# Refining a minibinder against a universal stress protein

The target is a universal stress protein from Streptomyces mirabilis, and the starting design is a minibinder of 63 residues. All structures and binding outcomes here come from computation, and none has been measured.

Target sequence: MRAGELPEDERVPVVDGSPPSTAPYLPVVLGLDPDASADDLIGYAFGTAAVRSAPLHVVHPWTLPAGTLRPWRHRFPGTTVREHRVDGDPGPRLLEASARAGLLVVGRRTGRGPGRAARSLIRHAGCPVAVVPHD

Starting design: MRDYEIYFPSDEARDRKAAEAAEILARLRREGPPPEDPLFERALAFLQQDYAEILREYERRRR

Folding the sequences together gives this model.
């Protein structure tokens, strides 16, 4: 029993009766740009997955150097990471994955807006989309 | 300072994000002090900022 009454408007919205699941939170999906080394982007995705206790799914081109994710896996050893290699643009795979994801994470170059693929994801994704600047 | 942007495809997605954030924050309070890793702390701060912004939007809509 709470002590006294609180102002009802300061209560955080609680979604009781949501999906009947005590299962892990839905995955964070990270899309990596074939041309970018994006420590800020990867770090955000790993940190966010860790905070959410969620799996991290990484969709990246086959040209991503082997071992790129290794330091991040070591820094966040409790985070389940699955890699999905694609040939070419990861956009279609990211859109497909968004239907079962809790957050979609993509990058943009600092000082530029989101590219065509990112804009398409913003319009059509089944989950929130975080657009993280990087150089 | 926050540089990233978050886009919600629908009010449903925003509501789900808020519910998830509330659950995550409640869980972290039960687990005690969070790790002192700067990347974890930064991600947690972003989650808190996103949640606060959603709550402010709810307040605006009630008027």
């Amino acid at each position: 029993m709470r002590a006294g009454e609180l102002p009802e408007d300061e209560r955080v919205p609680v979604v009781d009766g949501s999906p009947p699941s005590t299962a892990p939170y839905l995955p964070v999906v990270l899309g990596l740009d074939p041309d970018a080394s994006a420590d800020d982007l990867i770090g955000y995705a790993f940190g966010t997955a860790a905070v959410r206790s969620a799996p991290l799914h990484v969709v990246h081109p086959w040209t991503l150097p082997a071992g790129t994710l290794r330091p991040w896996r070591h820094r966040f050893p409790g985070t389940t990471v699955r890699e999905h290699r694609v040939d070419g643009d990861p956009g279609p795979r990211l859109l497909e994955a968004s239907a079962r994801a809790g957050l979609l994470v993509v990058g943009r170059r600092t000082g530029r807006g989101p590219g065509r693929a990112a804009r398409s994801l913003i319009r059509h994704a089944g989950c929130p989309v975080a657009v993280v600047p990087h150089d | 300072m926050r540089d990233y942007e978050i886009y919600f495809p629908s009010d449903e997605a925003r509501d789900r994000k808020a519910a998830e954030a509330a659950e995550i924050l409640a869980r972290l309070r039960r687990e005690g002090p969070p790790p002192e890793d700067p990347l974890f702390e930064r991600a947690l701060a972003f989650l808190q900022q996103d949640y606060a912004e959603i709550l402010r939007e709810y307040e605006r809509r009630r008027r």

The binder lays a short strand alongside a strand of the target. Binder E5 and Y7 make backbone hydrogen bonds with target V131 and V129, while the side chains of binder Y4, I6, Y7, F8 and P9 rest on a largely nonpolar surface that includes target Y44, I122, P128, V131 and V132.

Two binder helices extend the interface. In the first, I24 sits against target Y25, V51 and R52, and both E20 and K17 lie near target R52. In the second, L39, F40, A43, L44 and F46 cover the target helix running from Y44 to V51, along with nearby W72, R75 and F76. In the loop between these helices, binder D37 forms a salt bridge with target R75.

Each step makes one mutation in the running best, which at first is the starting design.

## L28F

Swapping in L28F is predicted to leave the design a weaker binder. L28, in the binder's first helix, only grazes target V51. Phenylalanine rests more fully against that valine, and binder P9 picks up a contact with target P128.

The added contacts do not explain the decline. A rigid ring may be awkward to fit where several binder side chains already gather around V51. The running best keeps L28.

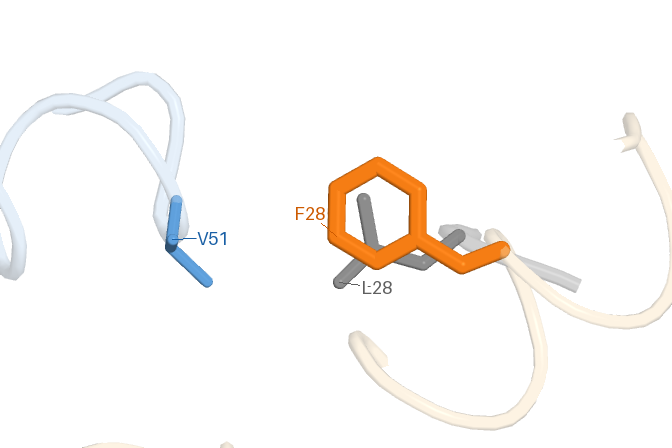
L28F beside target V51, with the old side chain in gray, the new one in orange and the target residue in blue. Each close-up shows one of several predicted models, with close polar atoms joined by dashes; only those that persist from model to model count as bonds in the text.

## D37S

Variant D37S behaves in the model as a severely compromised binder. D37 pairs its negative charge with target R75, from the loop just before the binder's second helix. With serine there, no reliable bound arrangement emerges, so there are no new contacts to inspect.

Serine is shorter and uncharged, and cannot replace the salt bridge. Losing that pairing is a likely cause, although aspartate may also help shape the loop. D37 stays.

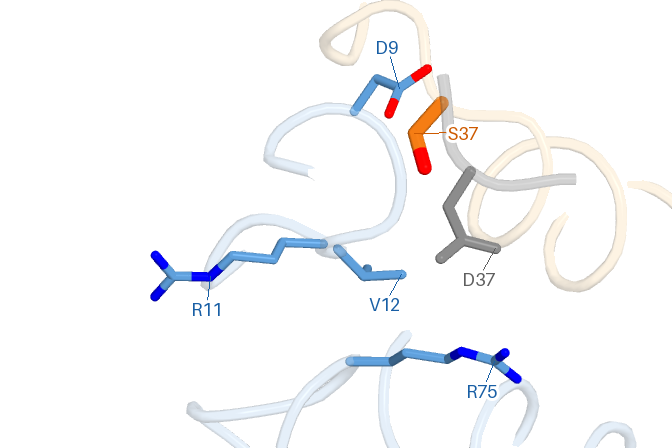
D37S, shown with target D9, R11, V12 and R75.

## P35I

P35I is predicted to enhance affinity. P35, in the same binder loop, has no consistent contact with the target. Isoleucine reaches far enough to brush target R75 and F76.

A branched hydrocarbon suits both the phenylalanine ring and the nonpolar stretch of the arginine side chain, so the mutation probably extends the patch that binder L39 already covers. Removing a proline could also let the loop settle differently. P35I joins the running best.

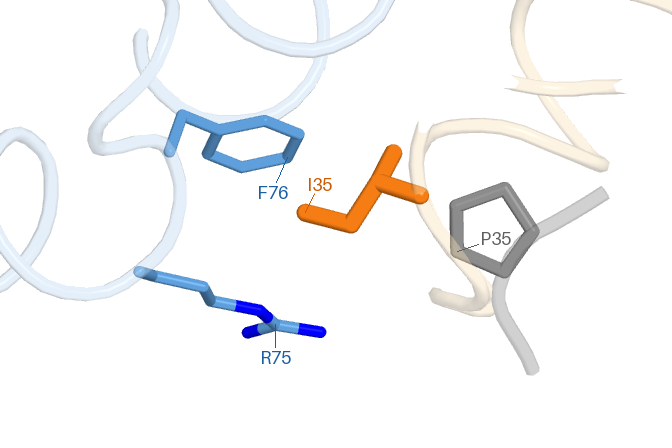
P35I next to target R75 and F76.

## Y51E

The computed binding outlook for Y51E is negative. Binder position 51 lies in the second helix, and neither tyrosine nor glutamate holds a lasting contact with the target there.

The interface therefore offers no direct explanation. Replacing a large aromatic group with a charge might disturb the binder's own packing or its electrostatics. Y51 is retained.

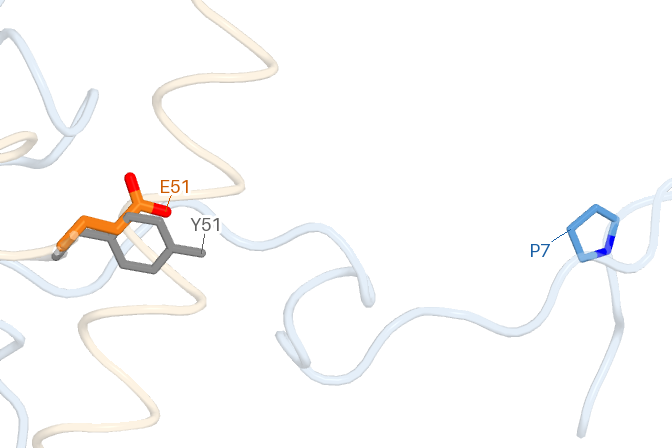
Binder mutation Y51E, shown with target P7.

## L44A

With L44A swapped in, the design is expected to bind more strongly. L44, in the binder's second helix, presses against target V51, whereas alanine only just reaches it. Binder Y4 also loses its contact with target A130.

Here the prediction improves as contact is removed. One reading is that leucine crowds the space around V51, and that a small, helix-friendly alanine lets its neighbors sit more comfortably. That would agree with the result of enlarging L28 beside the same valine. L44A is carried forward alongside P35I.

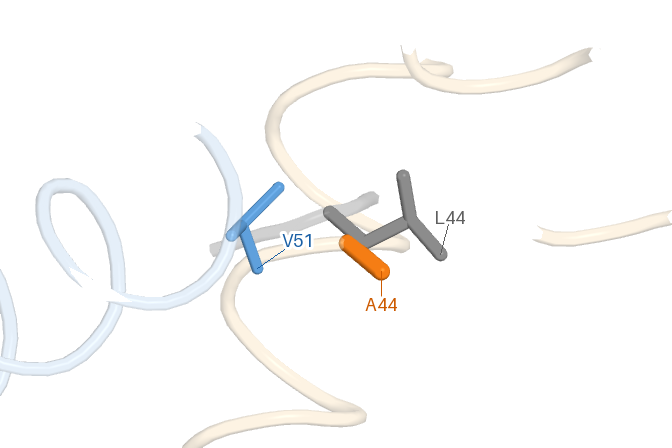
Binder mutation L44A facing target V51.

## D37E

The D37E variant is modelled as a much poorer binder. In the running best, D37 both lies against target R75 and forms a salt bridge with it. Glutamate keeps the charge but makes no stable target contact, and the binder shifts on the target.

Binder L39 loses target W72, and binder F40 loses target A50. New contacts appear further along the helix: binder F46 meets target G43, binder L47 meets target V51, and binder D50 hydrogen-bonds to target Y44. They evidently do not compensate. Taken with D37S, this suggests that the position needs both the charge and the short reach of aspartate, which remains in place.

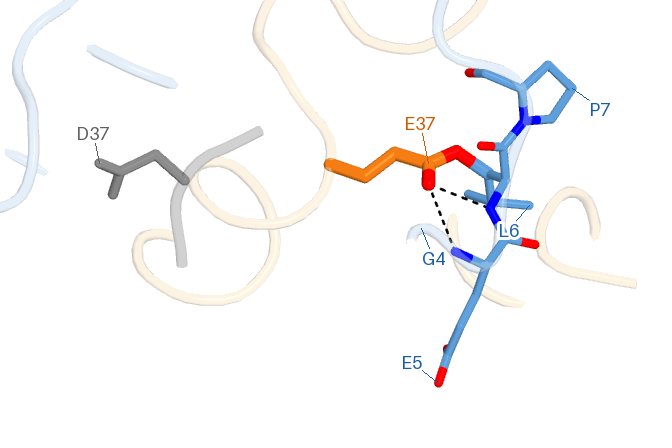
D37E with target G4, E5, L6 and P7, the old binder superimposed on the new pose.

## E5D

The model marks E5D as strongly affinity-reducing. E5 belongs to the binder's strand and makes a backbone hydrogen bond with target V131. Aspartate preserves that bond and shows a salt bridge with target R108, while binder D3 loses its contact with target P133.

These changes hardly account for so large a drop. Aspartate generally favors strands less than glutamate does, so it may destabilize the segment that pairs with the target. The running best keeps E5.

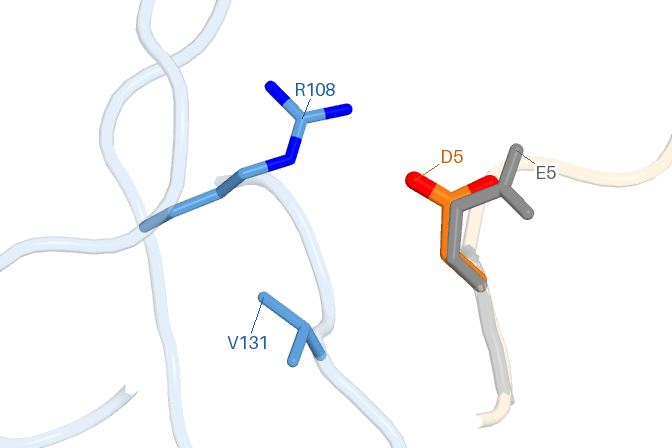
E5D alongside target R108 and V131.

## K17Y

For K17Y, the predicted outlook is favorable. K17, in the binder's first helix, places a positive charge close to the positive charge of target R52. Tyrosine removes that charge and lies against target P128, although the contact between binder D3 and target P133 disappears.

Aromatic rings stack well on proline, and relieving repulsion near R52 should help too. Either effect could drive the gain, and this mutation cannot separate them. The running best now carries P35I, L44A and K17Y.

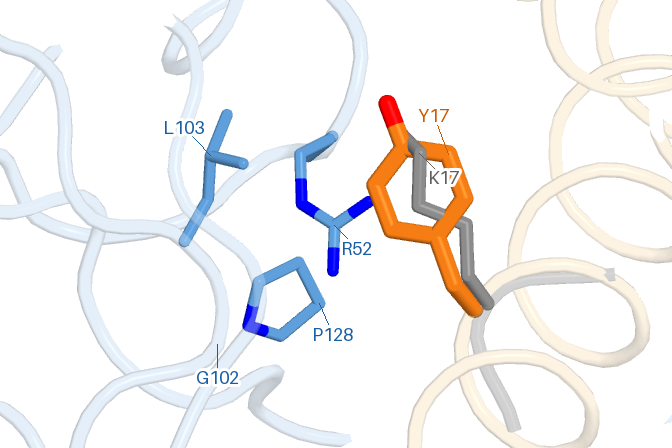
K17Y with target R52, G102, L103 and P128, the old binder superimposed on the new pose.

## P34D

Introducing P34D should, by the model's estimate, leave binding about as strong as before. P34, in the loop between the binder's helices, makes no persistent target contact. Aspartate lightly touches target A50 and S53, and binder D3 regains target P133.

Neither nearby target residue offers a positive charge to pair with aspartate, which may be why the added contact brings little. P34 is kept.

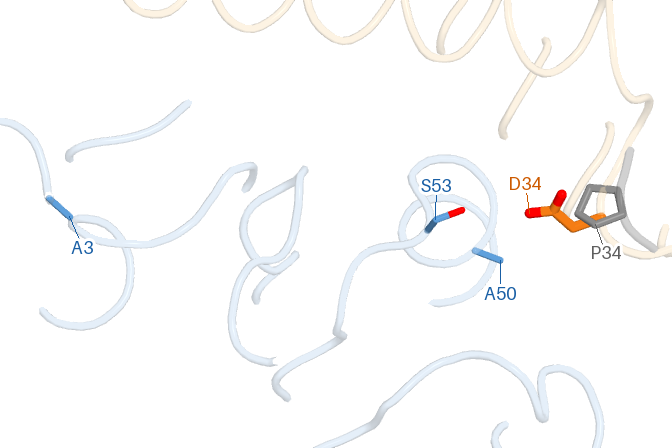
P34D near target A3, A50 and S53.

## F46Y

Variant F46Y behaves computationally like the running best. F46, in the binder's second helix, rests on target Y44, and tyrosine does the same.

The shared aromatic ring probably supplies what matters, with the extra hydroxyl finding no evident partner on the target. The design retains F46.

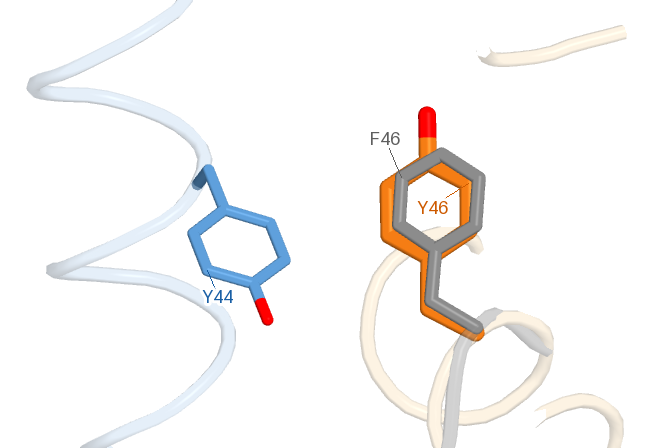
F46Y against target Y44.

## I6V

I6V is predicted to be affinity-neutral. I6, in the binder's strand, contacts target P128, while the shorter valine contacts target A130 instead. Binder D3 again touches target P133.

Both side chains are nonpolar, branched near the backbone and well suited to strands, so this looks like an even trade of contacts. I6 stays.

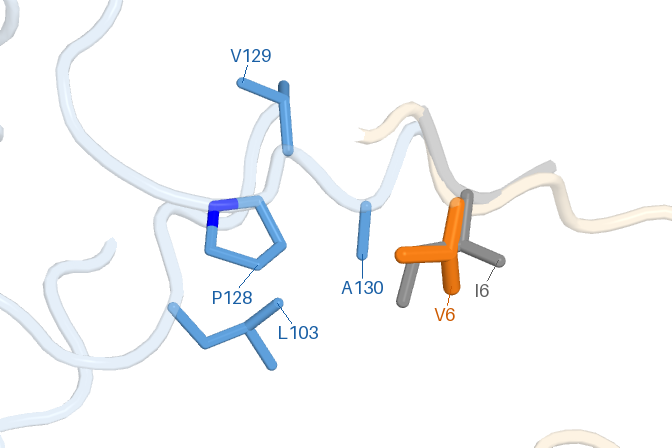
I6V with target L103, P128, V129 and A130.

## Y7H

The modelled outlook for Y7H is little change in binding. Y7, also in the binder's strand, covers target I122 and V131 and makes a backbone hydrogen bond with target V129. Histidine keeps the I122 contact and the hydrogen bond but no longer rests on V131.

The full span of the tyrosine ring therefore seems dispensable. With no gain from the change, Y7 remains.

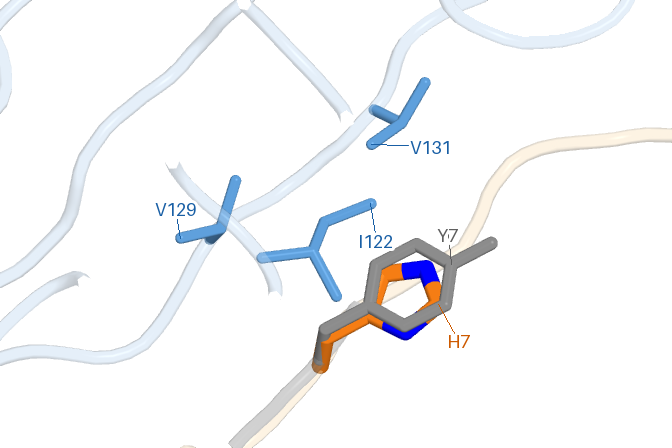
Y7H beside target I122, V129 and V131.

## Y58R

Swapping in Y58R is expected to give an equally good binder. Position 58 sits late in the binder's second helix, where neither residue makes sustained contact with the target.

Arginine suits helices and exposure to water, so tolerance is plausible. Compared with Y51E, this shows that positions outside the interface need not respond alike. Y58 is kept.

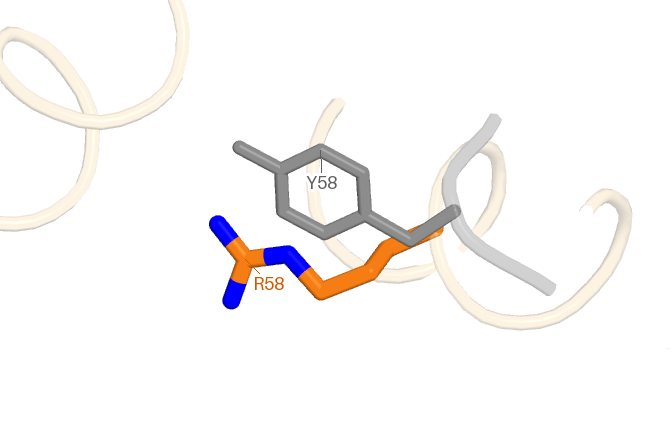
Y58R, with no target residue close enough to be drawn.

## Y4M

In the model, Y4M binds on a par with the running best. Y4, just ahead of the binder's strand, nestles against target Y44 and V132. Methionine maintains both contacts.

This site appears to accept nonpolar bulk without requiring a ring or a hydroxyl. The running best keeps Y4.

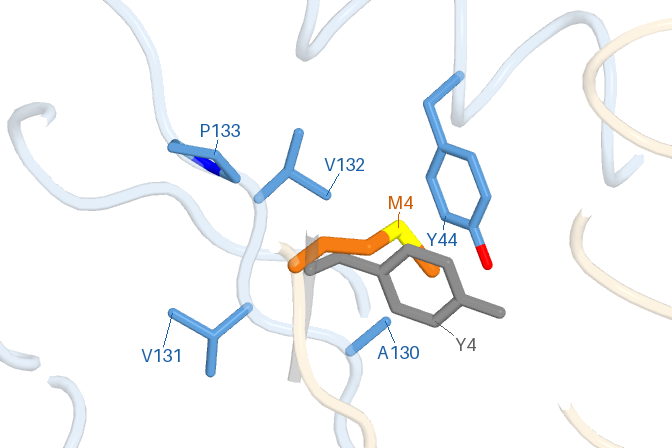
Y4M with target Y44, A130, V131, V132 and P133.

## E23F

The computed effect of E23F on affinity is neutral. E23, in the binder's first helix, hydrogen-bonds to target Y25. Phenylalanine instead lies against target P19, P20 and P24, and the binder shifts position. Binder E20 and I24 lose their packing against target Y25, while binder D3 gains target P133.

The proline-rich loop is a natural surface for an aromatic ring, but reaching it seems to cost about as much at Y25 as it returns. E23 stays.

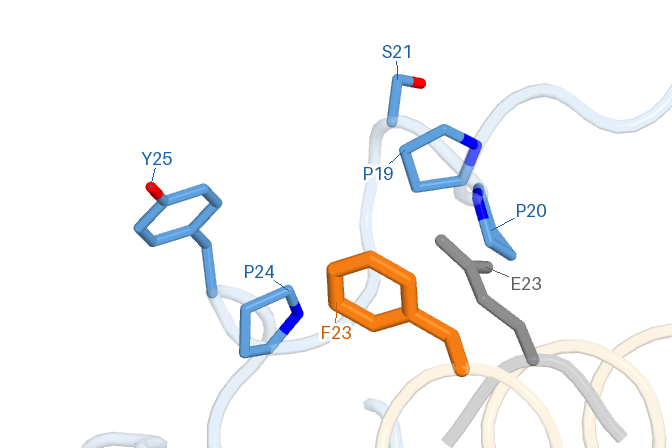
E23F with target P19, P20, S21, P24 and Y25.

## Y7K

Y7K has a neutral predicted binding outlook. Like histidine, lysine gives up tyrosine's packing on target V131 while preserving the contact with target I122 and the backbone hydrogen bond to target V129.

Lysine's hydrocarbon stem can plausibly cover I122 while its charged tip stays in water. Both substitutions suggest that backbone pairing and some cover for I122 are enough here. Y7 is retained.

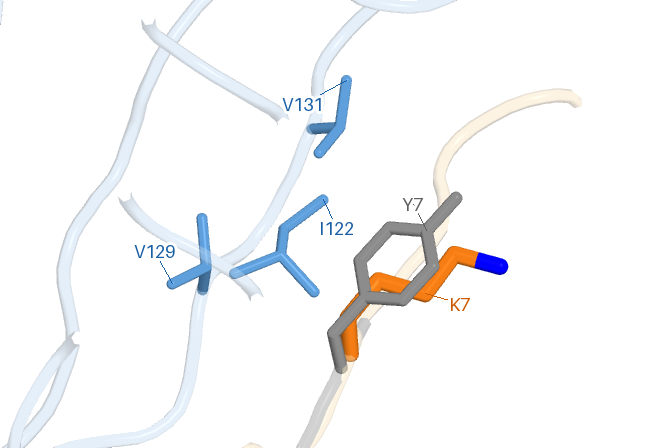
Y7K beside target I122, V129 and V131.

## The resulting design

The best design overall combines K17Y, P35I and L44A. It is predicted to bind far better than the starting design, and its interface is modelled with confidence.

Final sequence: MRDYEIYFPSDEARDRYAAEAAEILARLRREGPPIEDPLFERAAAFLQQDYAEILREYERRRR

In this complex, binder Y17 rests on target P128 and binder I35 on target F76. The strand pairing persists, as do the salt bridges from binder E20 to target R52 and from binder D37 to target R75. Binder E5 also pairs with target R108, so that bridge does not require aspartate.

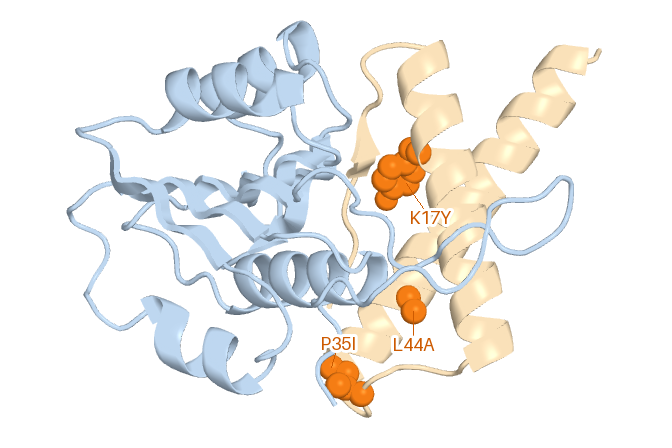
The whole final complex, with the target in pale blue, the binder in pale orange and the side chains that differ from the start as orange spheres.

## What this target wants from a binder

The predictions favor a binder strand paired with target V129 and V131, with glutamate rather than aspartate at binder position 5. Nearby side chains have more freedom: tyrosine or methionine serves at position 4, isoleucine or valine at 6, and tyrosine, histidine or lysine at 7.

Across the helices and their connecting loop, the predictions favor aspartate at binder position 37 to meet target R75, isoleucine at 35 beside target F76, and tyrosine at 17 over target P128. Either phenylalanine or tyrosine at binder position 46 suits target Y44. Binder I24, L39, F40 and A43 supply nonpolar packing and E20 pairs with target R52, though none of these was varied.

The predictions argue against replacing binder D37, even with glutamate, and against a lysine close to target R52. They also disfavor glutamate in place of binder Y51, despite its lack of steady target contact. Around target V51 they favor restraint, with alanine over leucine at binder position 44 and leucine over phenylalanine at 28.